Nanobody mutations at a mixed acidic and hydrophobic site on a pyrimidine dimer DNA glycosylase

The site on this Bacillota pyrimidine dimer DNA glycosylase posed a problem of mixed chemistry. Its helices and loops placed glutamates beside aromatic and aliphatic side chains, so a binder had to cover nonpolar surface without leaving charged groups buried and unpaired. All structures and outcomes described here were computed, and none came from a binding measurement.

The target, possibly one domain of a larger protein, had this sequence: MRLWHQDIIELLPRQQLLGQHRECCALRGNGWGRKHETVDYVFRYSPYRLFAYHQLVMEEMMERGYRVSKEWLIAEYRGMKCPRYDTLNPVDLETPIYPEHNQDYLQECLWNLKAKGIDLPINKIK

The starting nanobody had this sequence: QVQLVESGGGLVQAEGSLRLSCLVSGDFDDIDFMGWYRQAPGKQREFVARILAGNLTLYADSVRGRFTISKDNSKKTLYLQMGSLQPEDTAVYYCRLTNLKVYWGQGTQVTVSS

The two are predicted to dock like this:
């Protein structure tokens, strides 16, 4: 489980994009705060940042014609099996949404995908 | 069908300000995934600012601190307040809406003179 670097979301193959959506759904719900080495940094920030990241994933899915349950567009929503936040206040965000999504992390993500036989067109990362 | 109409472009001096508007019309109610893009002559269209569900705002590094995106859901209008304009901001600015489909406006020209 990991959050792909936000700059490669638009380049992910279908399987990785849909997988990222499922992982975001899980993390927003009962997966929040459960220790996992590759996503522990996510829990050090407001859940609003995860909602922001998830919106980038969902926007790309909609652009490709994939279905997205509209409830996930509600910041407080945590899935059918997890009570919603009463209030999830917006926070000021920067690009990247997570500071950990830096150039070193981008290379780590590209290495991980290449080990799976996936070569992204990195000259299109903007 | 959904239609996007930009307005507010024009000629302005460096360090000046403009406010762009994008009116959403048609029978589509959801405008949560909206943004501004721009294209200078001979360049690729580039991201400027985006507003997503929950009023999440994101900016390109080149405009952060100078531009402010906002929306008024009652008027179905997206805004871009542009301040401290520079000649490099000269471009056609496009409104974009993404939901089940991607919609683009016709664009509005912004020209910044030195």
């Amino acid at each position: 489980m990991r959050l792909w670097h936000q700059d490669i979301i638009e380049l992910l193959p279908r399987q990785q994009l849909l997988g990222q959506h499922r992982e975001c759904c899980a993390l927003r719900g009962n997966g929040w705060g459960r220790k996992h080495e590759t996503v522990d940094y996510v829990f050090r920030y407001s859940p609003y940042r995860l909602f922001a990241y998830h919106q980038l994933v969902m926007e790309e899915m909609m652009e490709r014609g994939y279905r997205v349950s509209k409830e996930w567009l509600i910041a407080e929503y945590r899935g059918m099996k997890c009570p919603r936040y009463d209030t999830l206040n917006p926070v000021d965000l920067e690009t990247p949404i997570y500071p950990e999504h830096n150039q070193d992390y981008l290379q780590e993500c590209l290495w991980n995908l290449k080990a799976k036989g996936i070569d992204l067109p990195i000259n299109k990362i903007k | 069908q959904v239609q996007l109409v930009e307005s507010g472009g024009g000629l302005v001096q460096a360090e000046g300000s403009l406010r762009l508007s994008c009116l959403v019309s048609g029978d589509f109610d959801d405008i949560d995934f909206m943004g501004w893009y721009r294209q200078a002559p001979g360049k690729q269209r580039e991201f400027v600012a985006r507003i997503l569900a929950g009023n999440l705002t994101l900016y390109a590094d080149s405009v952060r601190g100078r531009f402010t995106i906002s929306k008024d859901n009652s008027k179905k209008t997206l805004y871009l307040q542009m301040g401290s304009l520079q000649p490099e901001d000269t471009a056609v600015y496009y409104c974009r809406l993404t939901n089940l489909k991607v919609y683009w406006g016709q664009g509005t020209q912004v020209t910044v003179s030195s």

Residues are numbered sequentially along each chain, without an antibody numbering scheme. At the start, the nanobody's CDR2 lay against target Y48, A52, Q55 and L93, while its R50 and R96 formed salt bridges with target E59 and E63, respectively. Each variant was built on the current lead, initially this design, and compared with it. Mutations always refer to the nanobody.

The first variant carried V102M in CDR3, where the valine rested against target E63. The mutation was predicted to weaken binding. Methionine reached target M62 as well as E63, but the pose shifted and CDR2 exchanged some of its contacts, with nanobody L52 moving from target Q55 to target L56. The rearrangement may have cost more than the longer side chain supplied.

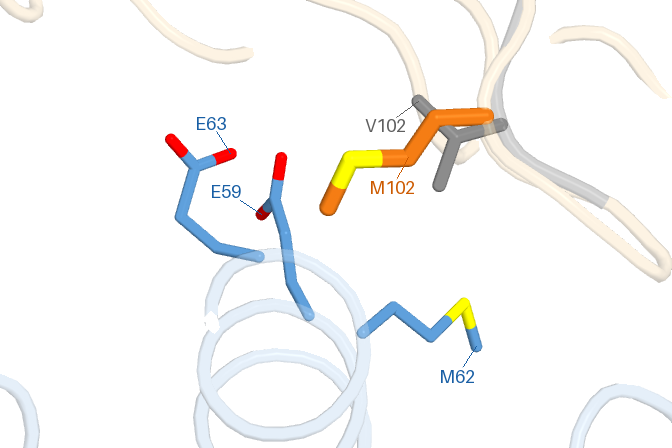
V102M near target E59, M62 and E63, with the earlier binder laid onto the new pose, the old side chain gray, the new one orange and target residues blue. Each close-up shows one of several predicted models, with close polar atoms joined by dashes; the text follows the consensus of the predictions, so the two can differ.

The next variant combined L52R and T57D in CDR2 with L100F in CDR3. Nanobody L52 had leaned on target Q55, T57 had no stable contact, and L100 only grazed target M62. The result was a large predicted loss. No reliable pose emerged. A long, charged arginine may have fitted poorly in the leucine's place, but the mutations were not tested separately.

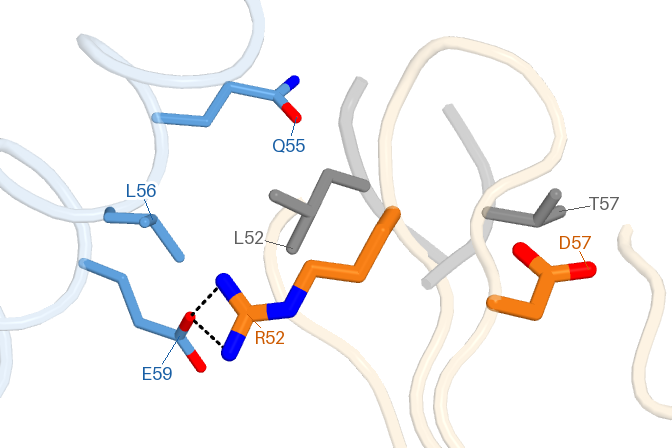
L52R and T57D near target Q55, L56 and E59.

F33I and M34V in CDR1 were then combined with L56Y in CDR2. Nanobody F33 had covered target E59, M62 and L73, M34 had no consistent partner, and nanobody L56 sat against target Y48, A52 and L93. Predicted binding weakened sharply, and the complex could not be modelled with confidence. Tyrosine's bulk or a disturbed CDR1 could have been responsible.

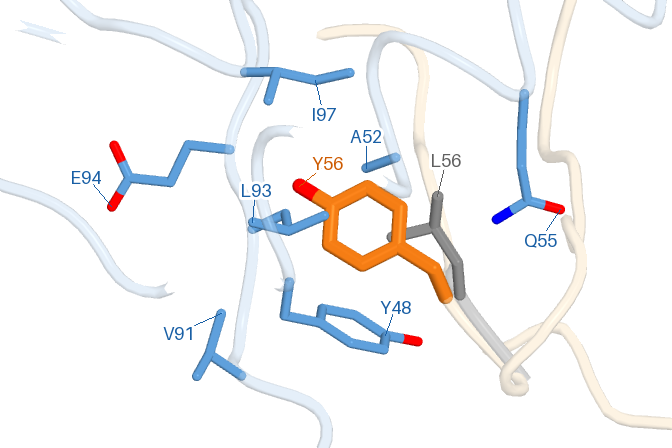
L56Y laid onto the earlier design's pose, near target Y48, A52, V91 and L93.

Another variant paired L56Y with D30N in CDR1 and T57P in CDR2. Apart from the leucine's contacts with target Y48, A52 and L93, little was touched directly: nanobody D30 brushed target L73, and T57 had no lasting contact. This combination was predicted to weaken binding, and its pose was uncertain. The recurrence of L56Y cast suspicion on the tyrosine, although proline could also have distorted the loop.

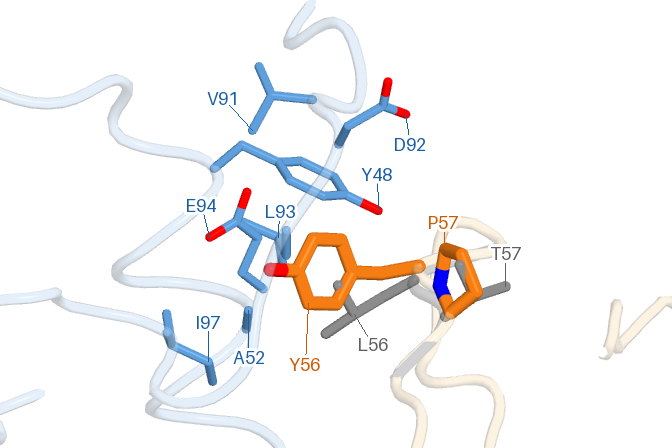
L56Y and T57P laid onto the earlier design's pose, near target Y48, A52, L93 and E94.

L52H, A53Q and N55M altered CDR2 together. Nanobody L52 had contacted target Q55, A53 had hydrogen-bonded to Q55 through its backbone and touched target L73, and N55 had skimmed target Y48. A large predicted loss followed, with no dependable pose. Polar side chains at positions 52 and 53 may have been costly to bury there.

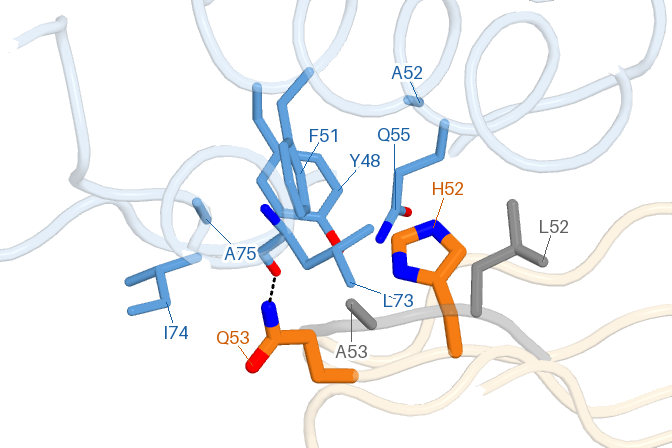
A53Q and L52H near target F51, A52, Q55 and L73.

F33I was next combined with A53I and T98S, one mutation in each CDR. Nanobody F33 had spanned target E59, M62 and L73, A53 had met target Q55 and L73, and T98 had rested on E59. The variant was predicted to strengthen binding greatly and became the current lead.

Nanobody I53 nestled against target F51, Q55 and L73, and its backbone hydrogen-bonded to target Y48 as well as Q55. The smaller I33 contacted target Q55 and E59, and S98 formed a hydrogen bond to E59. Elsewhere, nanobody L52 gained contact with target A52, R50 with target L56, and framework Q44 hydrogen-bonded to target K124. Better filling of a hydrophobic patch and an added partner for the glutamate were plausible causes, though no single mutation could be credited.

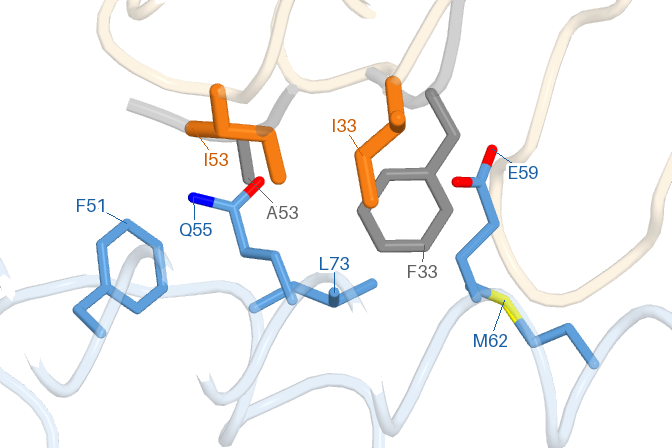
A53I and F33I near target F51, Q55, E59, M62 and L73.

L52I was tested alone, replacing the leucine that now lay against target A52 and Q55. It was predicted to weaken binding severely, and no trustworthy pose was found. Because the two residues are isomers of similar hydrophobicity, the result pointed to shape. Isoleucine branches closer to the backbone and may have crowded the loop or the target helix.

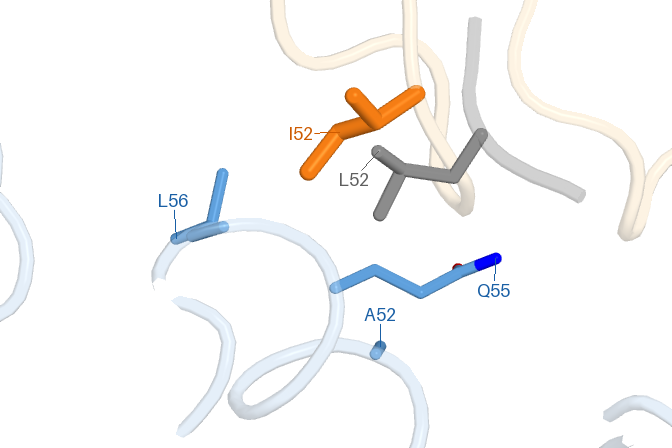
L52I near target A52, Q55 and L56.

I53L made the reverse exchange at the neighbouring position, where isoleucine contacted target F51, Q55 and L73 and its backbone bonded to Y48 and Q55. This produced a large predicted loss and left the pose unresolved. Hydrophobicity alone evidently did not suffice, and isoleucine's particular shape probably matched the patch.

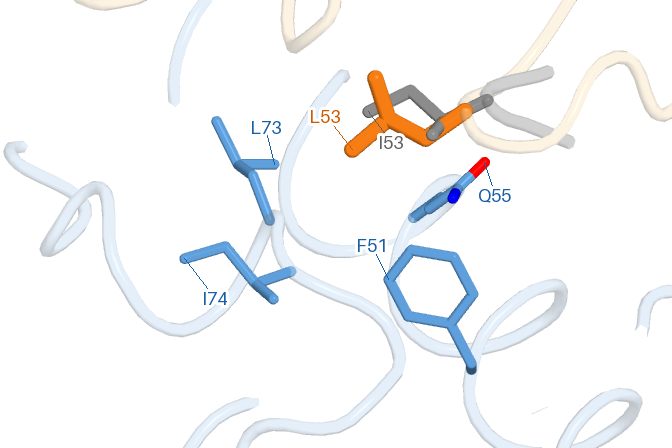
I53L near target F51, Q55, L73 and I74.

L56S replaced a CDR2 leucine whose remaining contact in the current lead was target L93. The mutation was predicted to strengthen binding and was carried forward. Serine hydrogen-bonded to target Y48 and the backbone of V91 while lying against Y48 and L93. Nanobody L58 and Y59 regained contacts with target L93 and T95, respectively, whereas R50 lost a salt bridge to target E10 and R96 lost its packing against target E63. A small hydroxyl side chain apparently satisfied polar groups that leucine could not.

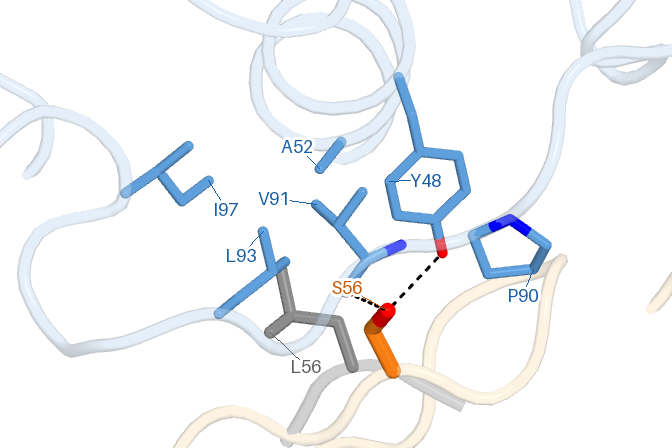
L56S near target Y48, P90, V91 and L93.

D30G and I31R in CDR1 were then introduced with V102M. Neither CDR1 residue had a stable contact, and the valine now touched target M62 and E63. The outcome was a predicted gain, and this variant became the current lead. Nanobody M102 extended across target E59, M62 and E63, and L100 picked up target V68. R31 only brushed target I74, and G30 made no steady contact. Since V102M alone had given a predicted loss earlier, either its effect depended on the surrounding residues or the CDR1 mutations supplied the gain indirectly.

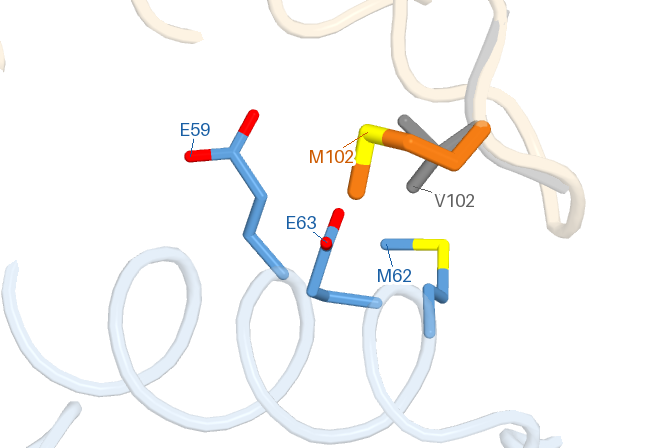
V102M near target E59, M62 and E63.

R50Y replaced the CDR2 arginine that formed a salt bridge with target E59 and lay along target L56. On its own, it was predicted to weaken binding greatly. The model gave no reliable placement. Tyrosine could offer nonpolar surface but no positive charge, so loss of the glutamate's counter-ion was a likely cause.

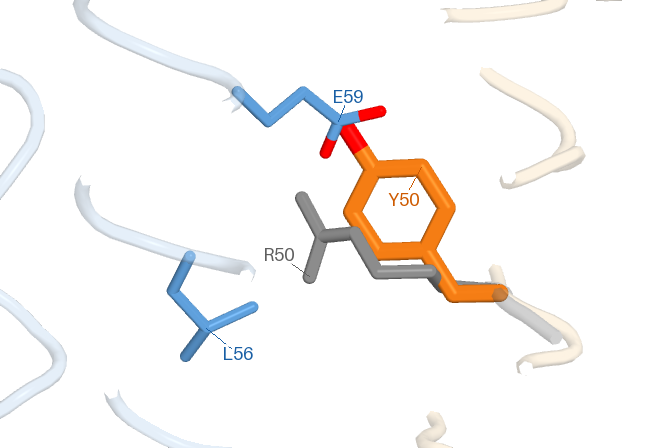
R50Y laid onto the earlier design's pose, near target L56 and E59.

L52N, I53T and S56T came next, all in CDR2. Nanobody L52 had contacted target A52 and Q55, I53 had occupied the patch at target F51 and L73, and S56 had bonded to target Y48 and V91. The predicted loss was large, and the pose was indeterminate. Making both hydrophobic residues polar probably removed important packing, and the effect of S56T could not be separated.

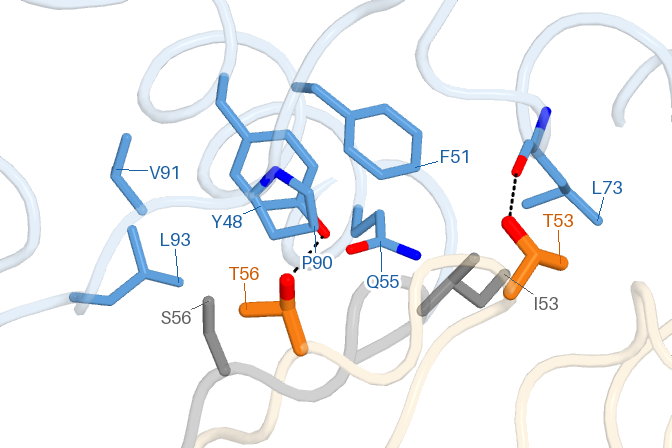
S56T and I53T near target Y48, F51, Q55, L73, V91 and L93.

I53V and L58N in CDR2 were combined with S98D in CDR3. The isoleucine had contacted target F51, Q55 and L73, the leucine target L93 and I97, and the serine target M62 and, through a hydrogen bond, E59. Predicted binding fell steeply, without a credible pose. Aspartate would have placed a negative charge beside the glutamate, while the other mutations reduced nonpolar surface. Any of these could have contributed.

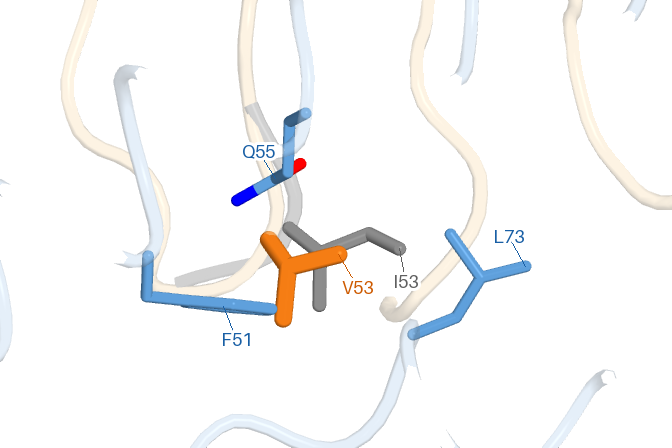
I53V laid onto the earlier design's pose, near target F51, Q55 and L73.

I53V was also tried with L52D and N99P. Nanobody L52 and I53 had together covered target F51, A52, Q55 and L73, whereas N99 in CDR3 had only marginal contact with target M62. This variant was predicted to weaken binding substantially and could not be placed with confidence. Burying an aspartate against the helix was probably unfavorable, though the shorter valine and rigid proline may also have mattered.

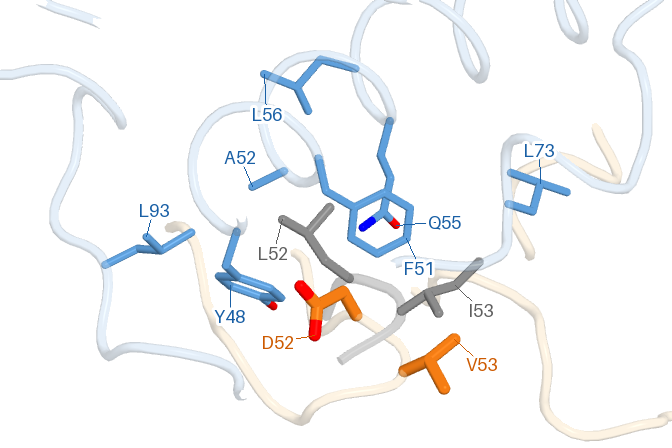
L52D and I53V laid onto the earlier design's pose, near target F51, A52, Q55 and L73.

S56T was then combined with Y59N and N99K. Nanobody S56 had hydrogen-bonded to target Y48 and V91, while Y59 and N99 lightly touched target T95 and M62, respectively. The result was a predicted loss. Threonine kept the bond to Y48 and the contact with target L93 but lacked the bond to V91. Neither N59 nor K99 held a contact, and nanobody L100 left target V68 and L73. The added methyl group may have misaligned the hydroxyl, although the loosening of CDR3 was an equally plausible cause.

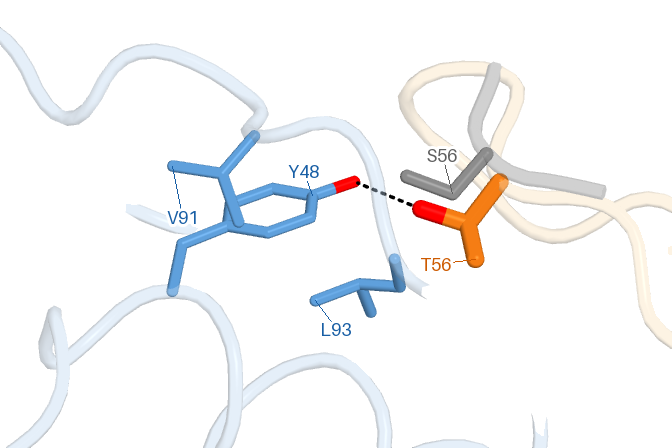
S56T near target Y48, V91 and L93.

L58Q, S98L and L100G formed another variant. Nanobody L58 had rested on target L93 and I97, S98 had bonded to target E59, and L100 had covered target V68, K70 and L73. These mutations were predicted to weaken binding. Q58 contacted target L56 instead, L98 lay on E59 and M62 without a hydrogen bond, and G100 scarcely reached the target. Nanobody S56 also lost its bond to target V91 and its packing on Y48 and L93. A new hydrogen bond from nanobody Y37 to E59 apparently did not offset the reduced nonpolar contact.

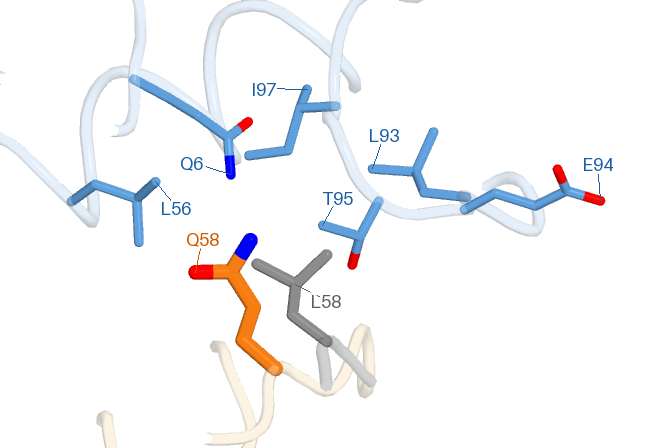
L58Q near target L56, L93, T95 and I97.

L52G removed the side chain that lay against target A52 and Q55. This single mutation gave a large predicted loss and no well-defined pose. Glycine would have left a gap and made CDR2 more flexible. Together with L52I, this suggested that the position needed both the volume and the shape of leucine.

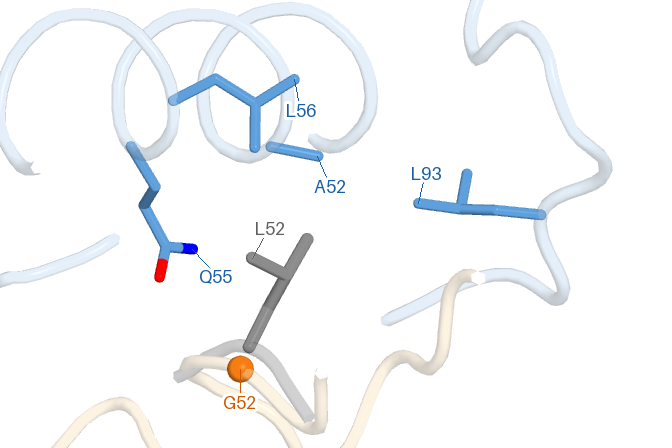
L52G laid onto the earlier design's pose, near target A52, Q55, L56 and L93.

R31L, S56Y and S98V again altered each CDR. Nanobody R31 had grazed target I74, S56 had bonded to target Y48 and V91, and S98 had bonded to target E59. The variant was predicted to weaken binding greatly. L31 only skimmed target L73 and I74, and V98 kept target M62 but lost E59. Y56 lay along target L93, E94 and I97, hydrogen-bonding to T95 and the E94 backbone in place of Y48 and V91. Nanobody R50, L58 and L100 each lost some packing, although R50 gained packing on E59. The tyrosine's new contacts apparently did not make up for what was given up.

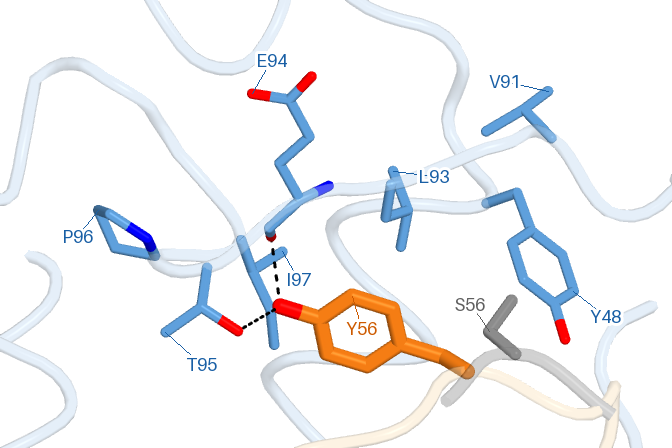
S56Y near target Y48, V91, L93, E94, T95 and I97.

The best design overall carried D30G, I31R, F33I, A53I, L56S, T98S and V102M. It showed a large predicted gain over the starting nanobody, and its interface was modelled with confidence. Its sequence was: QVQLVESGGGLVQAEGSLRLSCLVSGDFDGRDIMGWYRQAPGKQREFVARILIGNSTLYADSVRGRFTISKDNSKKTLYLQMGSLQPEDTAVYYCRLSNLKMYWGQGTQVTVSS

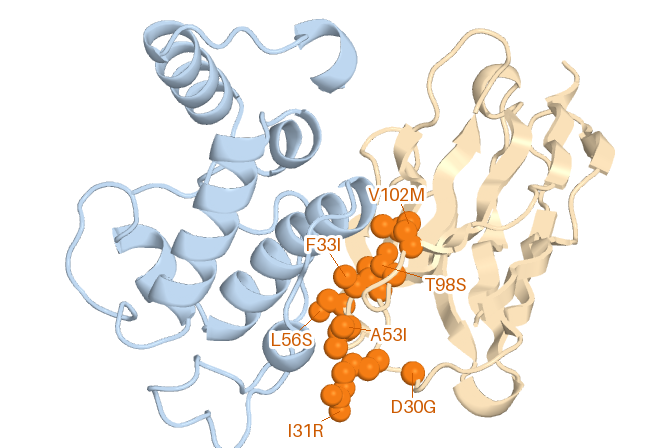
The whole final complex, with the target pale blue, the nanobody pale orange and side chains that differ from the start as orange spheres.

For this target, the predictions favored a closely fitted CDR2, and single mutations gave the clearest evidence there. The preferred nanobody residues were arginine at 50 to pair with target E59, leucine at 52 against target A52 and Q55, isoleucine at 53 against target F51 and L73, and serine at 56 to hydrogen-bond with target Y48 and the V91 backbone. With less direct support, they favored R96 and S98 as charged and polar partners for the target's E59 and E63 patch, with I33 and M102 packed alongside. Leucines at 58 and 100 covered the nonpolar surfaces at target L93 and I97 and at target V68 and L73, respectively. The predictions argued against losing the charge at 50 or reshaping 52 and 53, even by exchanging isomers. On the weaker evidence of combined mutations, they also disfavored a bulky residue at 56, an acidic or purely nonpolar one at 98, and replacement of the leucines at 58 and 100 with polar or very small residues.